# Designing a helical binder for a UPF0235 protein

A site that mixes hydrocarbon with charge sets a binder two tasks: it must cover the nonpolar side chains closely, and it must leave nearby polar groups with either water or a partner. UPF0235 protein AUJ68_02395, from Candidatus Woesearchaeota, offers such a site, with leucines and aromatic rings flanked by charged residues. All structures and binding effects described here are predicted by computation, and none is measured.

The target sequence, which may be one domain of the protein: MAKLSGRRFAIMARPGASKTMLLGYDEARKAFRVAIAAPPDKGKANVELEQFLSKFLGAKVRVVAGASSRKKMLELSG

The starting design, a 75-residue minibinder: PSKEEKKIVKEAEELEKIIEKVAENLKDKKLIKEAQKSLKKAQKMFKKSPDAKSLKELRVYINILRMFVVAFALN

A model of the two together, with the target as the first chain:
């Protein structure tokens, strides 16, 4: 059975952008590249990223690792 | 099945064809193959028992695979 809760995926974050959008996929880092329309302030960028991806996926996601890092781990909470 | 249910199943099937092409072009297929497997399981569960939970799971896995397709198109 496919289980949503607890699934994780990695993001390479680029804050300070004019628009939040998917940029591509970094195969070497196994992470989606995402531009974030928020200052690099970790709290603000992380909230914007979570909102964008939750809307894209249709399920709640949250940053569970790398909150102060360019490479972040996000988790579906189901 | 309703028209909405038929539409989402068809959407999943079409996405599987697109993702197979994307996967052929990757050096490391492990992550995308795991996502494909989850989509197939979600499709099977939805066809067997079309309810709100299985529909949500199918929709989310469709969106995960679509995120791969969009990301690789931008590369």
């Amino acid at each position: 059975m496919a289980k949503l809760s607890g699934r994780r995926f990695a993001i390479m974050a680029r804050p300070g952008a004019s628009k939040t959008m998917l940029l591509g996929y970094d195969e070497a880092r196994k992470a989606f590249r995402v531009a974030i329309a928020a200052p690099p302030d970790k709290g603000k960028a992380n909230v914007e990223l979570e909102q964008f991806l939750s809307k894209f996926l249709g399920a709640k996601v949250r940053v569970v690792a790398g909150a102060s890092s360019r490479k972040k781990m996000l988790e579906l909470s189901g | 099945p309703s028209k909405e249910e038929k539409k989402i199943v068809k959407e999943a099937e079409e996405l599987e064809k697109i993702i197979e092409k994307v996967a052929e072009n990757l050096k490391d297929k492990k992550l995308i193959k795991e996502a494909q497997k989850s989509l197939k399981k979600a499709q099977k569960m939805f066809k067997k028992s079309p309810d709100a939970k299985s529909l949500k799971e199918l929709r989310v896995y469709i969106n995960i695979l679509r995120m791969f397709v969009v990301a690789f198109a931008l590369n």

In the starting model, binder helix 3 lies across the target's strands, setting M67, F68 and A71 against a patch centered on target F32. Toward one end, binder Y61 meets target L4 and R7. At the other, a binder loop containing L26, K27 and D28 meets target E27 and K30.

Each candidate carries several changes, always in the binder, and is compared with the reference, the best design so far. Only a candidate that outranks the reference passes its changes on.

## Helix 3 and its neighboring loop

K56I/F72D is predicted to impair binding severely. Binder K56 only grazes the target and F72 has no lasting contact, yet the candidate cannot be placed with confidence. The old contacts do not explain this, though aspartate's poor helix propensity may contribute.

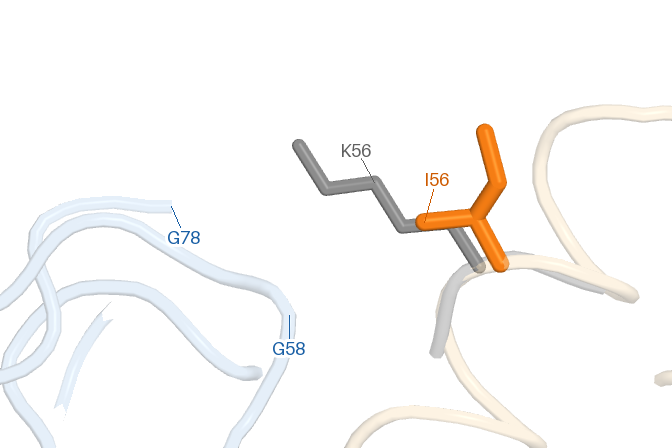
K56I near target G58 and G78, with the candidate laid onto the earlier pose; in close-ups the old side chain is gray, the new one orange and the target's residues blue. Only one of the repeated predictions is pictured each time, with dashes for its possible hydrogen bonds; the description keeps to bonds found in a majority of the models.

K56Y/Y61M also ranks far worse. Binder Y61 rests against target A2, L4 and R7 and hydrogen-bonds to R7 and the K3 backbone. Methionine, with neither ring nor hydroxyl, keeps none of this, while binder Y56 remains peripheral. A new salt bridge from binder E57 to target R7 apparently cannot compensate.

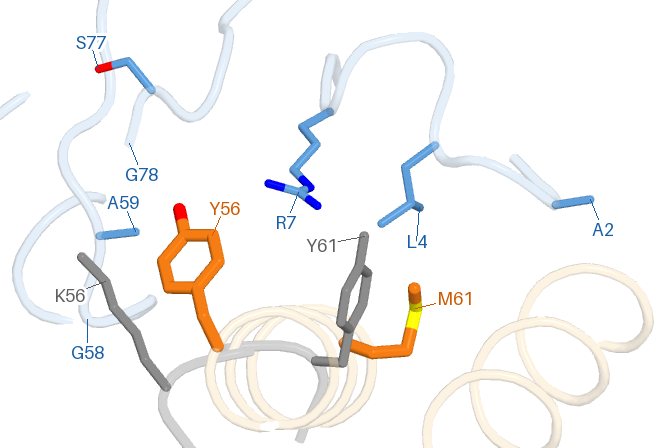
Y61M and K56Y with target A2, L4, R7 and neighboring residues.

With K27I/F68S, predicted binding is greatly reduced. Binder position 27 loses its packing and backbone hydrogen bond with target E27. At position 68, phenylalanine touches both target Y25 and F32, whereas the small, polar serine reaches only F32. Either loss could be responsible.

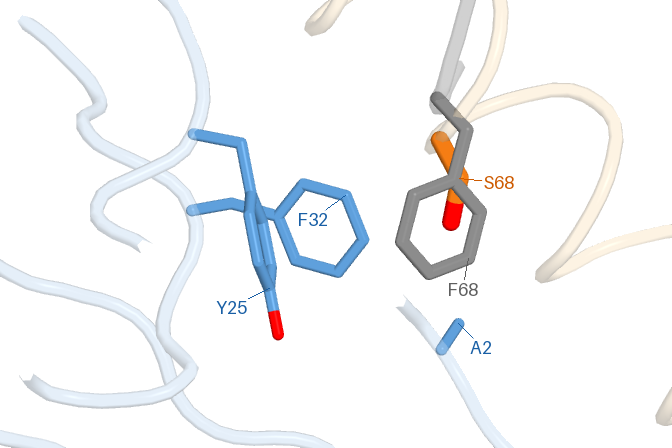
F68S with target A2, Y25 and F32.

K27R/V60T/L74I scores far below the reference and yields no reliable pose. In the reference, binder K27 meets target E27, V60 lies against target L4 and A59, and L74 covers target L22 and L23. The changes look conservative, but threonine brings a hydroxyl to a nonpolar contact and isoleucine moves a branch toward the helix backbone.

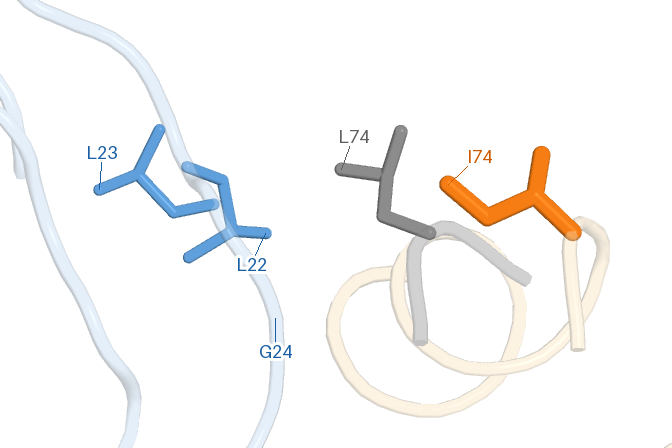
L74I near target L22, L23 and G24, with the candidate laid onto the earlier pose.

L26I/N63T/F68M is predicted to be strongly deleterious, and the binder shifts. Its position 26 now only brushes target E27. Binder T63 touches target L57 and L76 but lacks the asparagine's hydrogen bond to the L57 backbone. Binder M68, like serine before it, keeps target F32 and loses Y25, suggesting that neither spans the two rings well.

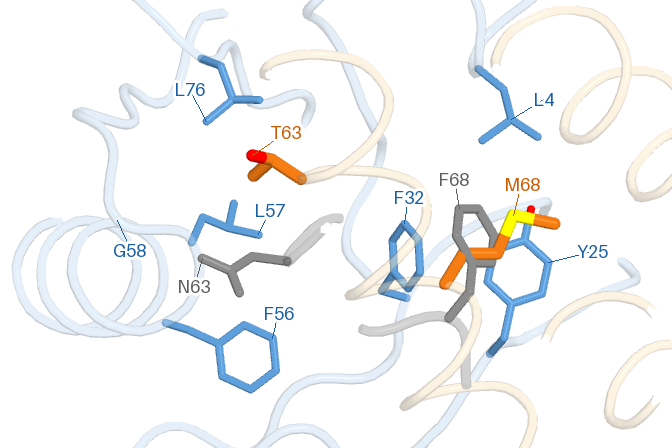
N63T and F68M with target Y25, F32, L57, L76 and their neighbors.

## The hydrophobic patch and its rim

I64Q/A71Y ranks far worse, with no dependable model of the complex. Binder A71 fits against target L22, G24, Y25 and F32, and a methyl group so closely surrounded probably leaves no room for a ring. The glutamine also puts a polar amide where binder I64 skims target L57 and L76.

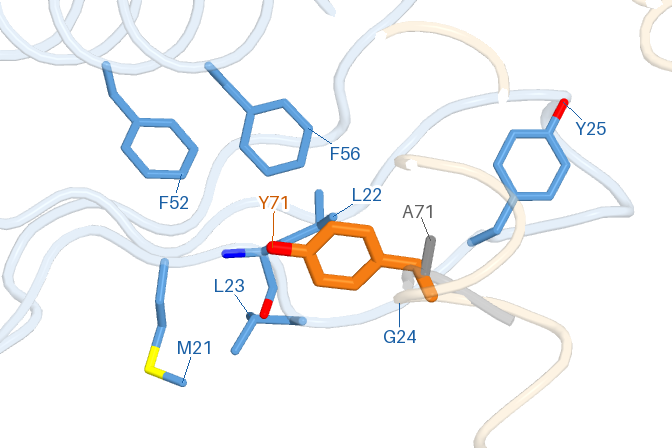
A71Y near target L22, G24 and Y25, with the candidate laid onto the earlier pose.

A42V/M67L is predicted to impair binding greatly. Binder M67 reaches target F9, L22, F32, F56 and L57, while the shorter, branched leucine gives up L22 and F56. The pose moves and the binder loop loses its hold on target E27. Methionine's flexible reach may be what this hollow needs, although position 42, which loses a faint contact with target A2, could share the responsibility.

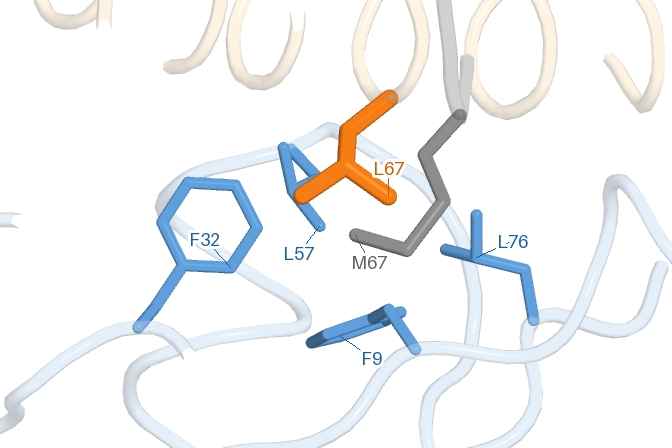
M67L with target F9, F32, L57 and L76, with the old binder laid onto the new pose.

For D28N/L31M/F72Q, predicted binding is again sharply reduced. Binder D28 forms a salt bridge with target K30 and a backbone hydrogen bond to target E27, and the neutral asparagine retains neither. Binder M31 makes no stable contact, and Q72 only grazes target Y25 and E27. Binder N75 also loses its hydrogen bond to target R33.

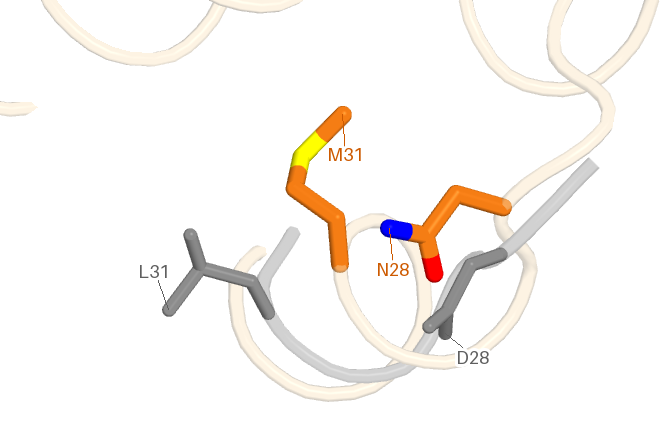
L31M and D28N, with the old binder laid onto the new pose and no target residue close enough to be drawn.

E11Q/A23E/I64Y is predicted to improve binding and becomes the reference. Binder positions 11 and 23 have no steady contact before or after. At position 64, isoleucine hardly reaches target L57 and L76, whereas tyrosine lies against target F9, F32 and L57. Binder L26 also gains target Y25, while V60 loses target L4 and A59. Fuller coverage of the aromatic patch is the likeliest explanation, but the tyrosine is not tested alone.

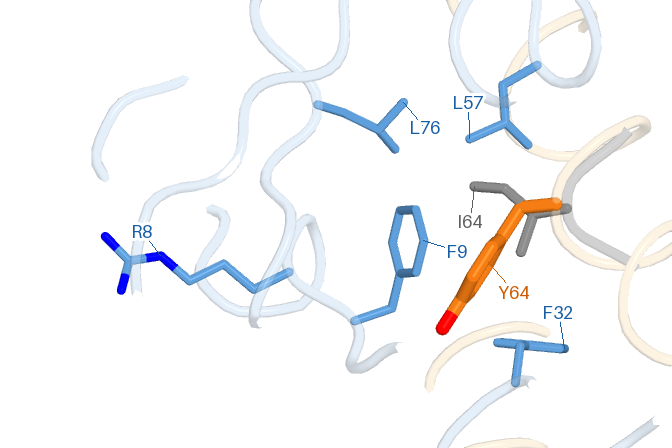
I64Y with target R8, F9, F32, L57 and L76.

K27N/K56R/A71R scores far below this new reference, and its placement is uncertain. Binder K27 contributes a backbone hydrogen bond to target E27, and K56 is marginal. The clearest suspect is position 71, where a long, charged arginine replaces the methyl group tucked against target G24 and F32.

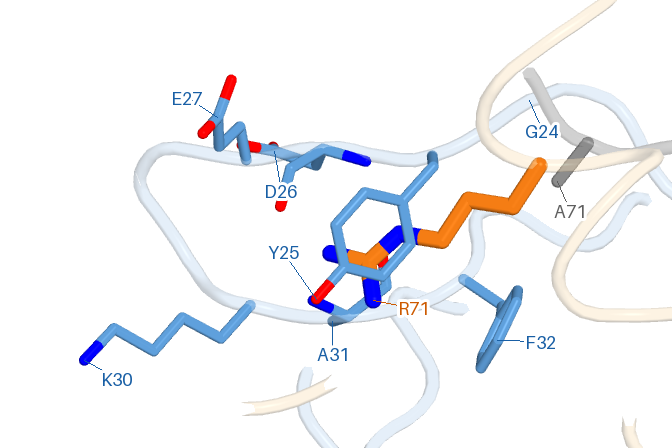
A71R near target G24, Y25 and F32, with the candidate laid onto the earlier pose.

## Contacts with the target backbone

L26Y/N63L/N75M is predicted to be highly deleterious, leaving no trustworthy pose. Binder N63 and N75 hydrogen-bond to the backbone of target L57 and Y25, respectively, which leucine and methionine side chains cannot do. Such directional bonds may help hold the helix in register. The tyrosine also enlarges binder position 26, which already sits against target Y25 and E27.

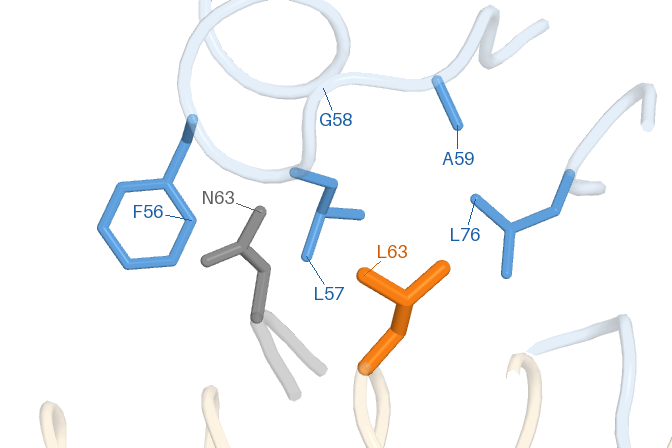
N63L with target F56, L57, G58, A59 and L76.

N63R/F68L ranks worse, though by less than the preceding candidate. Binder R63 trades the hydrogen bond to target L57 for bonds to the K55 and F56 backbone, and L68 still touches both target Y25 and F32. The cost may lie in the binder loop: L26 loses its packing, K27 loses its backbone bond, and D28 comes close to the like charge of target E27.

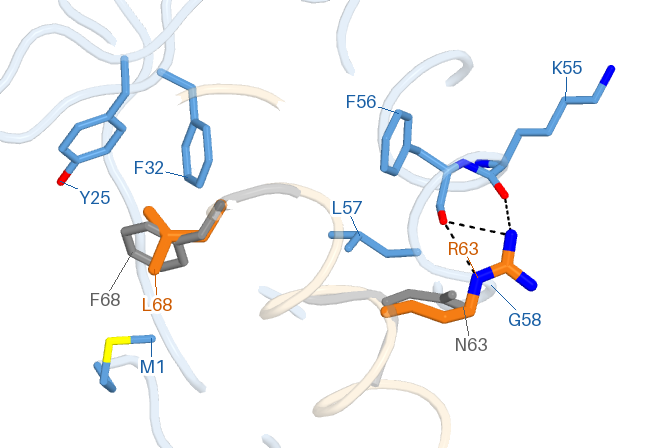
N63R and F68L with target Y25, F32, K55, F56, L57 and their neighbors.

## The flanks near target R7 and Y25

E57D/Y61V reduces predicted binding substantially. In this reference, binder E57 forms a salt bridge with target R7, which Y61 only brushes. Aspartate keeps the charge on a shorter arm and touches target M1 instead, while the valine meets target L4. The pose shifts and binder Y64 leaves target F32, so changes on the flank seem able to unsettle the center.

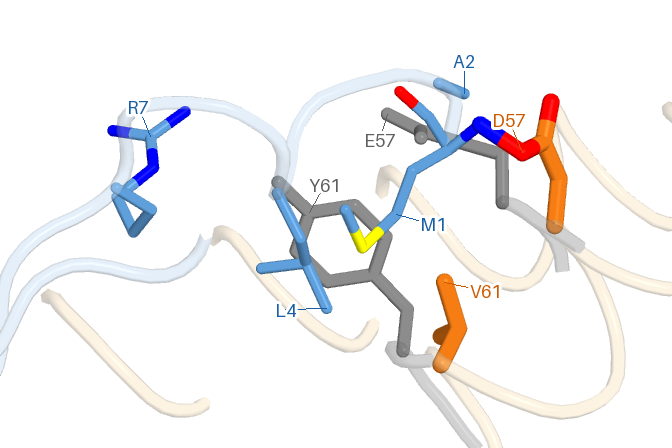
E57D and Y61V with target M1, A2, L4 and R7.

L26F/R59I/Y61F scores far below the reference and has no convincing pose. Binder R59 and Y61 make only glancing contact with target L57 and R7, respectively, so their contacts explain little. As with tyrosine earlier, a ring may fit poorly where binder L26 meets target Y25 and E27.

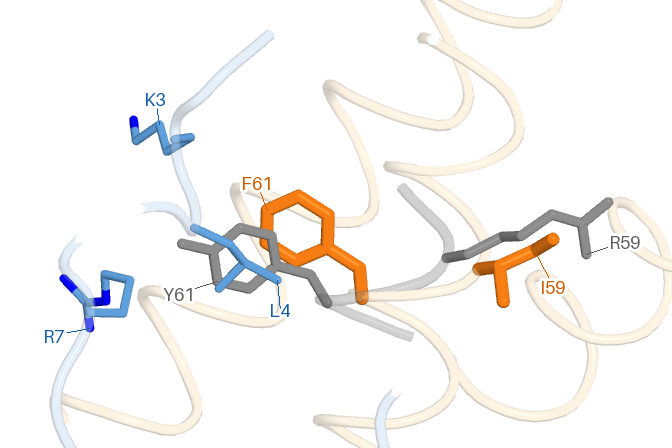
Y61F and R59I with target K3, L4 and R7.

D28E/E57N/A71L is predicted to impair binding severely, and its position on the target is unresolved. The changes lengthen the binder's acidic partner for target K30, neutralize its partner for target R7, and enlarge position 71. Tyrosine, arginine and leucine at 71 all accompany the loss of a reliable pose, which points to size as the shared problem, though none appears alone.

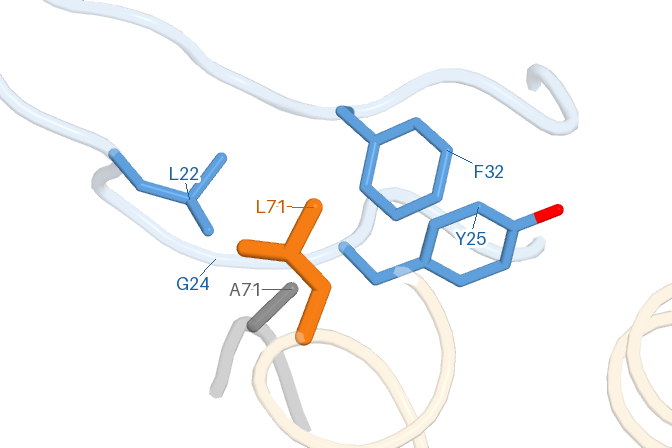
A71L near target L22, G24, Y25 and F32, with the candidate laid onto the earlier pose.

L31M/E57K ranks worse. Binder M31 comes near more of the target than leucine does, but touches F9, Y25, K30 and F32 only lightly. Reversing the charge at binder position 57 removes the salt bridge with target R7 and leaves the lysine against target M1. Binder Y64 also loses target F32, and these losses probably outweigh the faint new contacts.

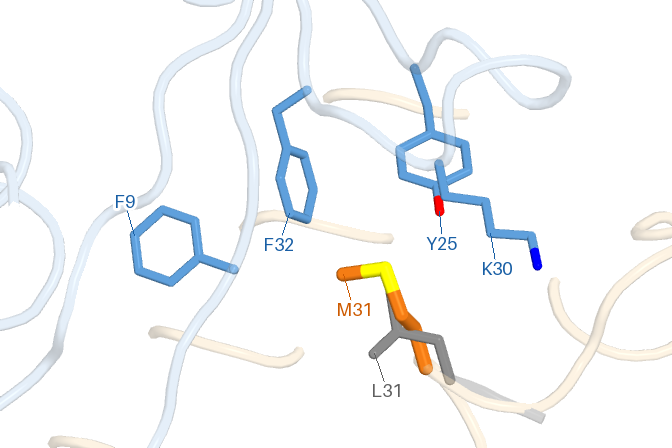
L31M with target F9, Y25, K30 and F32.

L26R/R59Y/Y61F is predicted to be strongly deleterious, with no pose that can be trusted. An arginine at binder position 26 might in principle pair with target E27, but it replaces a leucine that lies against both E27 and Y25. Because this candidate shares Y61F and the loss of binder R59 with an earlier one, the cause remains open.

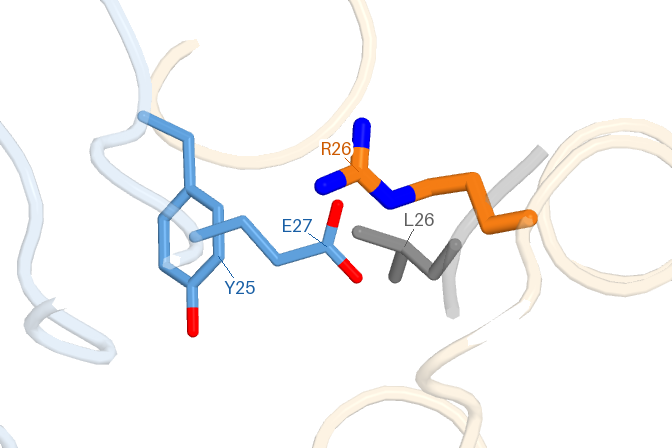
L26R near target Y25 and E27, with the candidate laid onto the earlier pose.

With Q36E/D51L, predicted binding is improved, and the candidate becomes the reference. Neither position touches the target steadily before or after, so the effect is presumably indirect. Binder helix 1 now joins the interface: V9 rests on target M1, E13 hydrogen-bonds to its backbone, and E16 forms a salt bridge with target R7. Meanwhile binder K27 and D28 give up their backbone bonds to target E27, and D28 its salt bridge with target K30. The contacts do not reveal which change prompts this exchange.

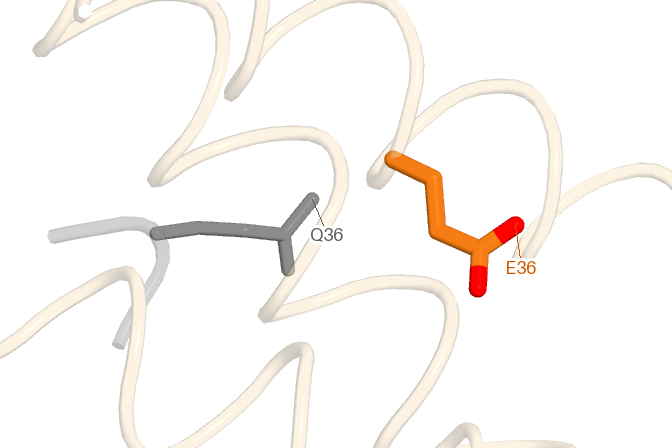
Q36E, with the old binder laid onto the new pose and no target residue close enough to be drawn.

## The interface as a whole

The best design overall carries E11Q/A23E/Q36E/D51L/I64Y. It ranks far better than the starting design, and its interface is predicted with confidence.

Its sequence is: PSKEEKKIVKQAEELEKIIEKVEENLKDKKLIKEAEKSLKKAQKMFKKSPLAKSLKELRVYINYLRMFVVAFALN

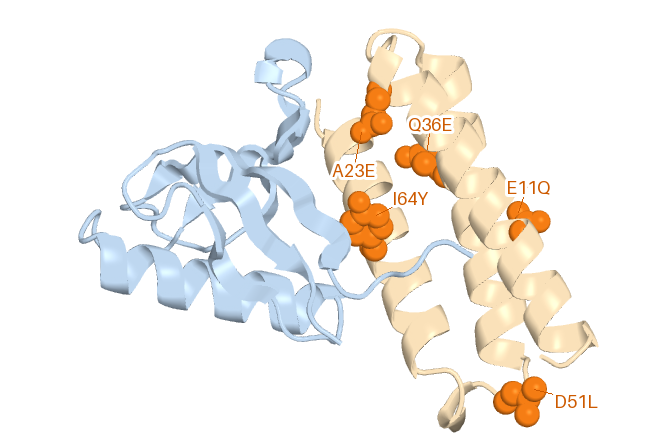
The whole final complex, with the target pale blue, the binder pale orange and the side chains that differ from the start as orange spheres.

The predictions favor a helix that covers the target's hydrophobic patch with side chains of well-matched size. Binder position 67 suits a long, flexible methionine reaching target F9, F32, F56 and L57. Position 68 suits a bulky hydrophobe spanning target Y25 and F32, and position 71 a small alanine against target G24. Binder V70 and L74 cover target L22, while V60 and Y61 cover target L4. Tyrosine is favored at binder position 64, although in the final model it lies against target R7 and L76, so its exact seat is uncertain.

Around this core, the models favor asparagines at binder positions 63 and 75 to bond with the target backbone, and leucine at 26 against target Y25 and E27. They also favor an acidic partner for target R7, supplied first by binder E57 and finally by E16. Binder E13 bonds to the backbone of target M1, and E23 now hydrogen-bonds to target Y25 and, through the backbone, K30. The polar contacts of binder K27 and D28 appear replaceable when helix 1 engages.

The predictions argue against bulk at binder position 71, shorter side chains at 67 and 68, purely nonpolar ones at 63 and 75, and leaving target R7 without a partner. Since every candidate combines changes, these preferences are inferences from recurring patterns and modelled contacts.